A binder for this site on 4-carboxymuconolactone decarboxylase, from Enterobacteriaceae, faces a mixed chemical problem. The target's helices present aromatic and aliphatic side chains among polar and charged ones. Covering the first kind is favorable, but taking water from the second costs energy unless they find new partners.

Target sequence: MQDVAPDFARYLIEFPFGDIYSRPGLDLRSREIATVAALTALGNATPQLKVHIAAARHVGLTQEEIIEVIMQMAVYAGFPAALNGLFAAKEVFATR

The starting design is an 84-residue helical minibinder: DEPEDLLILAIYIIYYLFGDEEDPNFEEFRRLLKIALRSLNKNNGGVFDSDELKARFREAFPDIEDIEEMLKILEEVFEELRNQ

Folding the sequences together gives this model.
Amino acid sequence: MQDVAPDFARYLIEFPFGDIYSRPGLDLRSREIATVAALTALGNATPQLKVHIAAARHVGLTQEEIIEVIMQMAVYAGFPAALNGLFAAKEVFATR
Amino acid sequence: DEPEDLLILAIYIIYYLFGDEEDPNFEEFRRLLKIALRSLNKNNGGVFDSDELKARFREAFPDIEDIEEMLKILEEVFEELRNQ
């Protein structure tokens, strides 16, 4: 990243974490639920989805709760997006 | 949520994305970690206790295989920023 877009690394940290996630109106657990849902529904950001599935466990979501969030996206984004999200979660949960 | 919770989450995400085989000597991880510490410490208006952060990071992420190396880097960066 530093050799391609050096300033983007700063934006990637300062805006999502420094400006949005730091706001007091929603707790981190709820923010990760929303993030996993949004990335599942987008369907084109699997690396970022995997990161946030892993991170969600550490702010209080169980594997079962993460699976529930992803399955719910079949209602709004269709089964292909939800299935891809479930495959991503399976890969994350299989890591030791 | 405590202010350290957001920092710990950010460090984990940075490590997950940049702190593996594709980041020799953890160069990108160190760079992004400095940015995160400066940004999130400033936003909280506080002083982070590095010993407490390391203890809470171990508790939150016990499965990180190279956690001691990561925590050593965290301490090095924290001391670097503290001396500025």
């Amino acid at each position: 990243m530093q050799d391609v877009a050096p300033d983007f690394a700063r934006y990637l940290i300062e805006f999502p974490f420094g400006d949005i996630y730091s706001r007091p109106g929603l707790d981190l657990r709820s923010r990760e639920i929303a993030t996993v849902a949004a990335l599942t529904a987008l369907g084109n950001a699997t690396p970022q989805l995997k990161v946030h599935i892993a991170a969600a466990r550490h702010v209080g979501l169980t594997q079962e709760e993460i699976i529930e969030v992803i399955m719910q996206m079949a209602v709004y984004a269709g089964f292909p997006a939800a299935l891809n999200g479930l495959f991503a979660a399976k890969e994350v949960f299989a890591t030791r | 949520d405590e202010p350290e919770d957001l920092l710990i989450l950010a460090i984990y995400i940075i490590y997950y994305l940049f702190g593996d085989e594709e980041d020799p000597n953890f160069e990108e991880f160190r760079r992004l970690l400095k940015i995160a510490l400066r940004s999130l410490n400033k936003n909280n208006g506080g002083v982070f206790d590095s010993d407490e952060l390391k203890a809470r990071f171990r508790e939150a992420f016990p499965d990180i295989e190279d956690i001691e190396e990561m925590l050593k880097i965290l301490e090095e960066v924290f001391e670097e920023l503290r001396n500025q």

All structures and binding outcomes here come from computation, not experiment.

## Design 1

Problem: How do I13Y and L17T in helix 1, E28Q in helix 2 and the loop substitution K42R affect the starting design?

Solution: Predicted binding improves. Y13 keeps isoleucine's contacts with target F17 and V51, gives up A55 and hydrogen bonds to Q48. T17 leaves target V51 to bond with Q48 too, so pairing hydroxyls with that amide plausibly helps. Q28 retains one of two bonds to the target backbone, and R42 makes no lasting contact. This becomes the current lead.

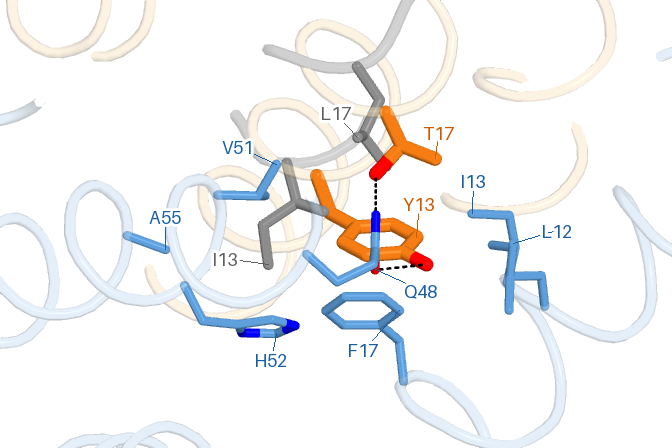
I13Y and L17T near target F17, Q48 and V51, with old side chains gray, new ones orange and target residues blue. Dashes in these pictures mark polar contacts in a single prediction; the text follows the consensus of the predictions, so the two can differ.

## Design 2

Problem: What happens when helix 1 takes Y12I and Y16D?

Solution: The design ranks better, and both substitutions carry forward. I12 still rests against target A55 and H58, though no longer A54. D16 stays beside target V51 and adds a salt bridge to R96, a pairing unavailable to neutral tyrosine and a likely contributor.

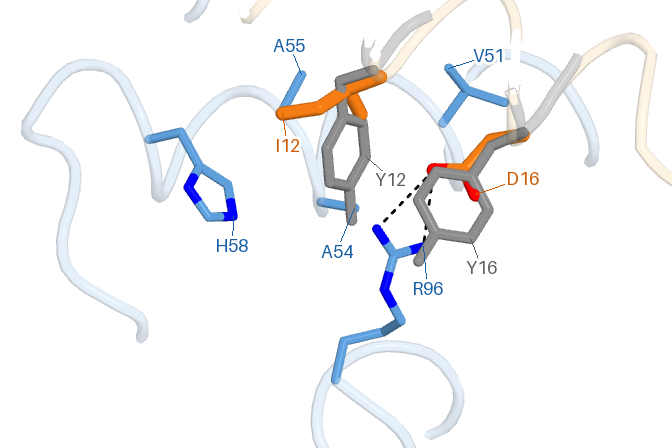
Y12I and Y16D beside target V51, A55, H58 and R96.

## Design 3

Problem: How does a design with L6P, I14F, L32Y and A60P fare?

Solution: It ranks far worse, with no reliable placement on the target. In the current lead, L6 nestles among target F17, Y21, S22 and L28. Proline probably sacrifices that packing and distorts helix 1, though any of the four substitutions could contribute.

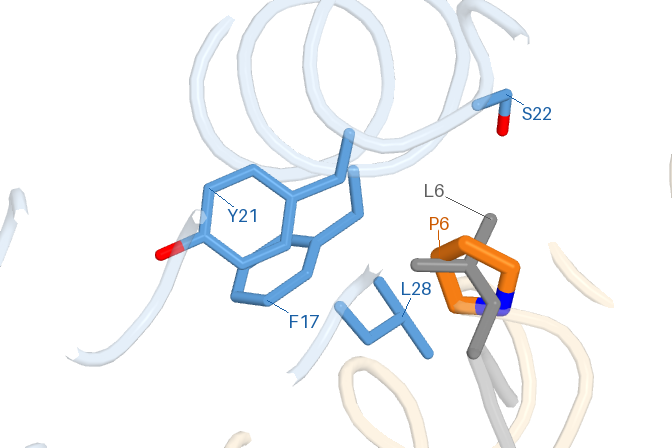
L6P with target F17, Y21, S22 and L28.

## Design 4

Problem: What do D5I, I12E, L40G and N43Q do together?

Solution: Predicted binding is sharply reduced. E12 gains a hydrogen bond to target H58 and a salt bridge to R96, but loses isoleucine's nonpolar packing. G40 abandons target F17, and binder D1 releases target D27 and L28. The new polar bonds apparently cannot repay these losses.

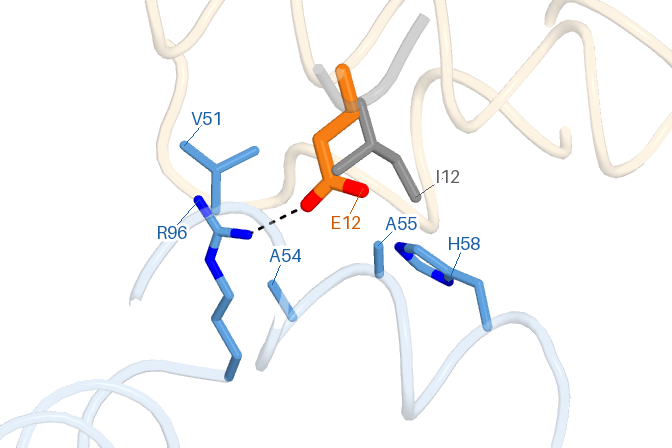
I12E near target A55, H58 and R96.

## Design 5

Problem: Where do Q28L and L32I, both in helix 2, leave the ranking?

Solution: The design ranks far worse. L28 touches target Q2 but lacks the amide that bonds to its backbone. I32 keeps target A9 and loses I13. Binder T17 and E21 also lose their bonds to target Q48 and M1.

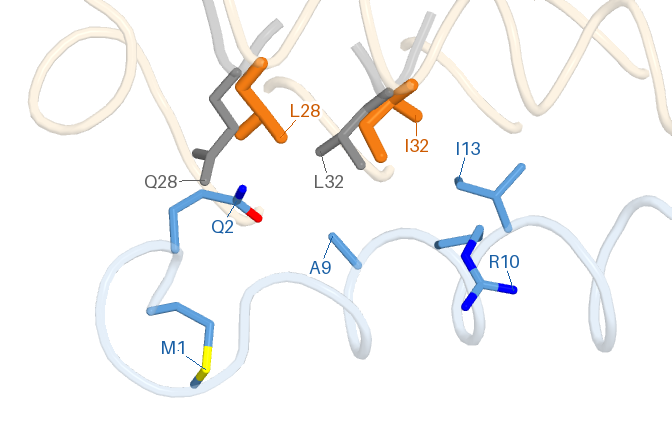
Q28L and L32I beside target Q2, A9 and I13.

## Design 6

Problem: What if L32I comes with R42A instead?

Solution: Again, predicted binding is greatly reduced. I32 now reaches target Q2 as well as A9 and I13, and position 42 stays out of contact, yet the same T17 and E21 bonds disappear. Isoleucine's branching near the backbone may shift the binder, although L32I is never tested alone.

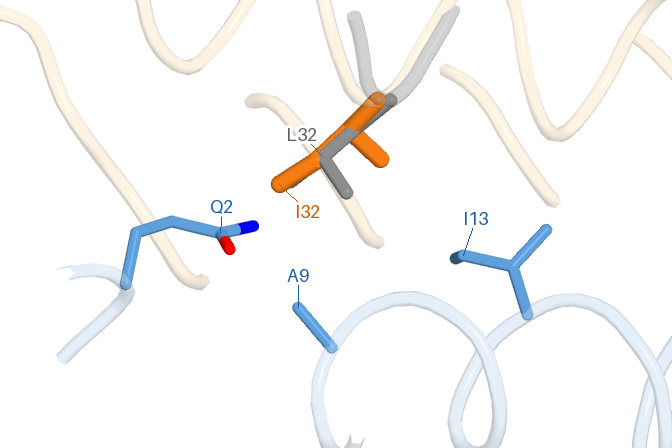
L32I with target Q2, A9 and I13.

## Design 7

Problem: What is the effect of P24E in a loop and I67L in helix 4?

Solution: The design ranks better and becomes the current lead. Neither position steadily touches the target, before or after. Elsewhere, binder Y13 gains contact with target I13, and binder E21 no longer sits near the like-charged target D3. The contacts do not reveal how the substitutions bring this about.

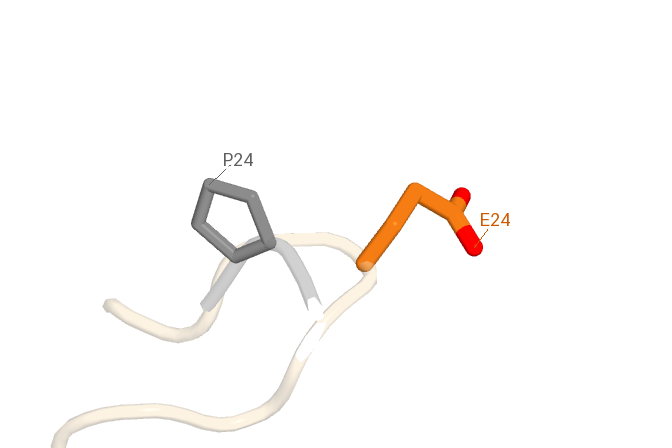
P24E, with no target residue close enough to draw.

## Design 8

Problem: How do L40I in helix 2 and N44F in the following loop compare with the current lead?

Solution: Predicted binding is essentially unchanged, and neither is kept. Isoleucine covers target F17 as leucine does, while position 44 has no stable partner either way.

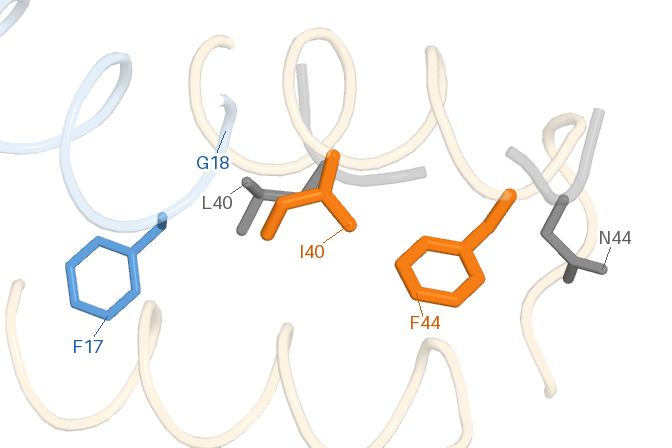
L40I and N44F with target F17 and G18.

## Design 9

Problem: What follows from L6I, I14V, L32F and A36V?

Solution: The result ranks far worse. I6 and V14 keep their predecessors' partners, and the larger F32 and V36 both press against target I13. However, binder Y13 loses target Q48 and binder I12 loses target A55, suggesting that the reshaped surface displaces helix 1.

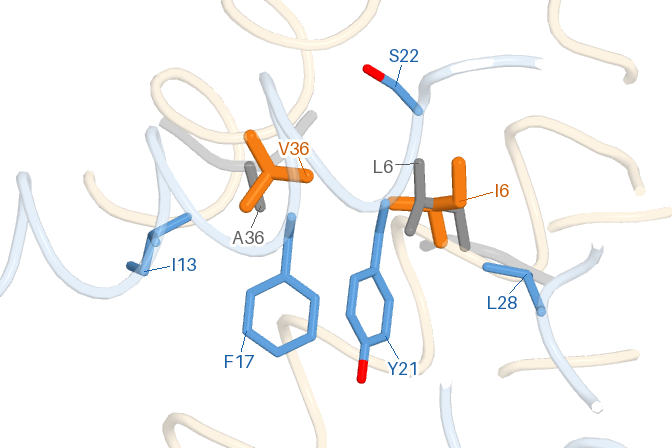
L6I and A36V near target I13, F17, Y21 and L28.

## Design 10

Problem: How does the binder respond to D5G, L9K, D16K and R42P?

Solution: Predicted binding falls steeply, and the modelled complex is uncertain. Lysine would put a charge where L9 meets the largely nonpolar target Y21, L28, A55 and V59, albeit near acidic E32. K16 would also face target R96 with a like charge. Either could hurt.

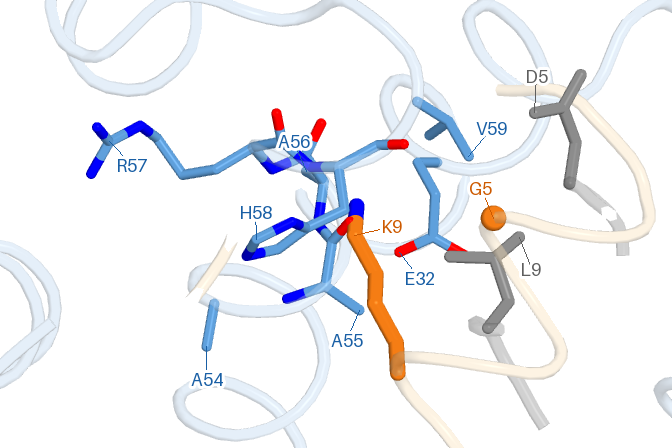
L9K and D5G, laid onto the earlier design's pose, near target E32, A55 and V59.

## Design 11

Problem: What comes of E2R near the N terminus and D20I in helix 1?

Solution: The design ranks worse. Neither position engages the target consistently, but binder E21 and Q28 lose their bonds to the backbone of target M1 and Q2. The effect seems indirect, and its cause is unclear.

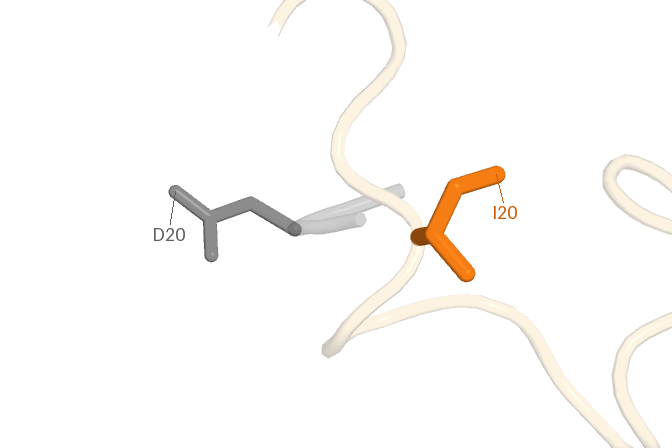
D20I, with the old binder laid onto the new pose and no target residue near enough to draw.

## Design 12

Problem: How do D16E, T17N, Q28A and R31Y rank?

Solution: They rank worse. E16 keeps the charge but loses the salt bridge to target R96, hinting that length matters. A28 cannot make glutamine's bond to target Q2, and Y31 trades a bond to target P6 for packing. N17 preserves the link to target Q48, but binder Y13 loses its own.

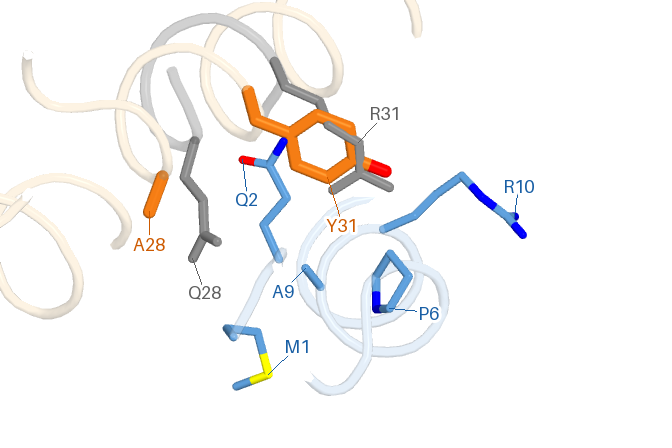
R31Y and Q28A beside target Q2, P6 and A9.

## Design 13

Problem: What happens with L6I, L9A, I14L and A60L?

Solution: Predicted binding is much reduced, and no dependable arrangement emerges. Alanine is probably too short to fill L9's place between target Y21, L28, A55 and V59, though its effect is not isolated.

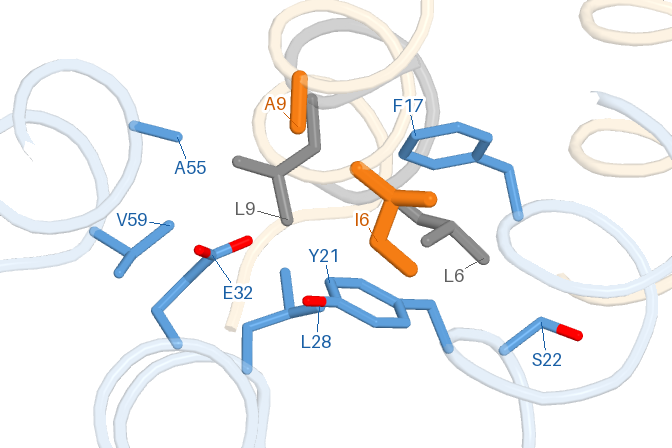
L6I and L9A with target F17, Y21, L28 and V59.

## Design 14

Problem: Where does the combination L6F, A10Q, N43S and E59S land?

Solution: It ranks far worse. F6 and Q10 retain the same target neighbors, including F17, but binder L40 loses its hold on that ring. Extra bulk may crowd it out. The bonds from binder E21 and Q28 to the target backbone also vanish.

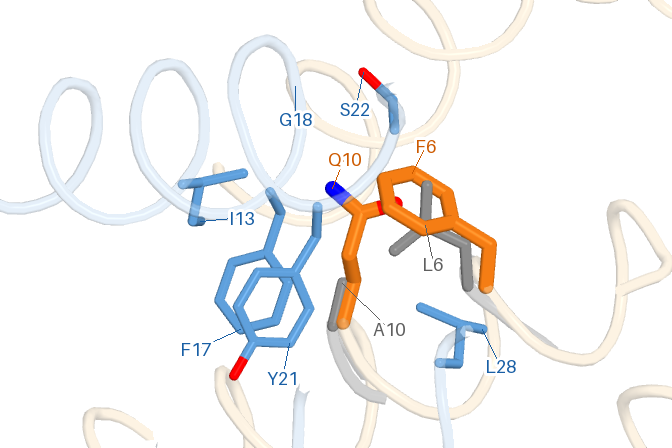
L6F and A10Q around target F17, Y21 and S22.

## Design 15

Problem: What about L6I with A10W, both in helix 1?

Solution: This pair ranks far worse, leaving the binder's position unresolved. A10 lies directly against target F17, where there is probably no room for tryptophan. L6I may share the blame.

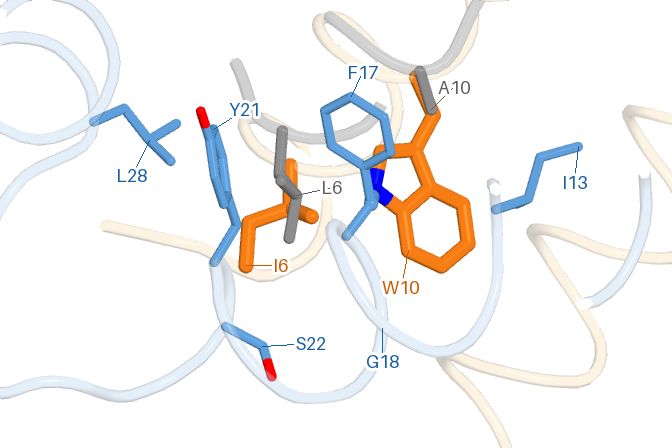
L6I and A10W near target I13, F17 and Y21.

## Design 16

Problem: What do F18I in helix 1 and R56N in helix 3 change?

Solution: Predicted binding is strongly reduced. The shorter I18 loses phenylalanine's contacts with target M1 and A9. N56 touches target H58 but lacks arginine's bond to its backbone. Both positions may need the longer reach.

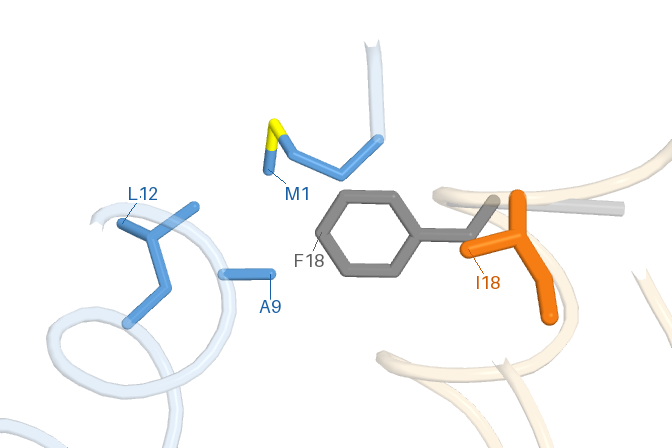
F18I with target M1, A9 and L12.

## Design 17

Problem: How does the binder fare with D16N and R31D?

Solution: It ranks worse. Neutral N16 stays against target V51 but forfeits the salt bridge to R96. D31 removes a positive charge near target R10, yet loses the bond to P6. Either loss could explain the decline.

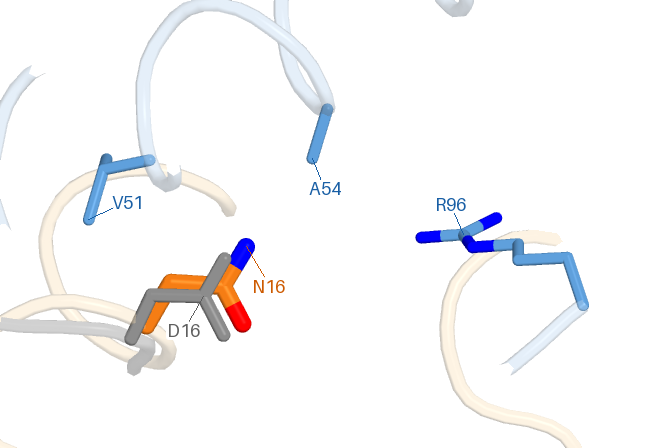
D16N beside target V51, A54 and R96.

## What this target wants

Design 7 is the overall best, ranking far better than the start, with a confidently predicted interface. It carries Y12I, I13Y, Y16D, L17T, P24E, E28Q, K42R and I67L.

Final sequence: DEPEDLLILAIIYIYDTFGDEEDENFEQFRRLLKIALRSLNRNNGGVFDSDELKARFREAFPDIEDLEEMLKILEEVFEELRNQ

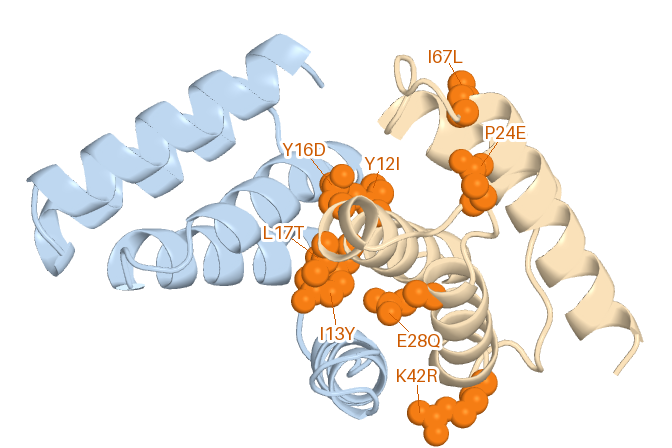
The final complex, with the target pale blue, the binder pale orange and side chains that differ from the start as orange spheres.

Because substitutions come in groups, individual preferences remain inferences. The predictions favor a nonpolar face on helix 1: leucines at 6 and 9 against target Y21 and L28, a small alanine at 10 against target F17, and isoleucine at 12 by target A55. Binder F18 and L32 extend the packing to target A9, while position 40 accepts leucine or isoleucine.

Around that face, they favor matched polar groups: Y13 and T17 for target Q48, aspartate at 16 for target R96, and E21, Q28, R31 and R56 for the target backbone. They argue against reshaping the binder's leucines at 6, 9 and 32, enlarging position 10, or trading established packing for extra polar bonds.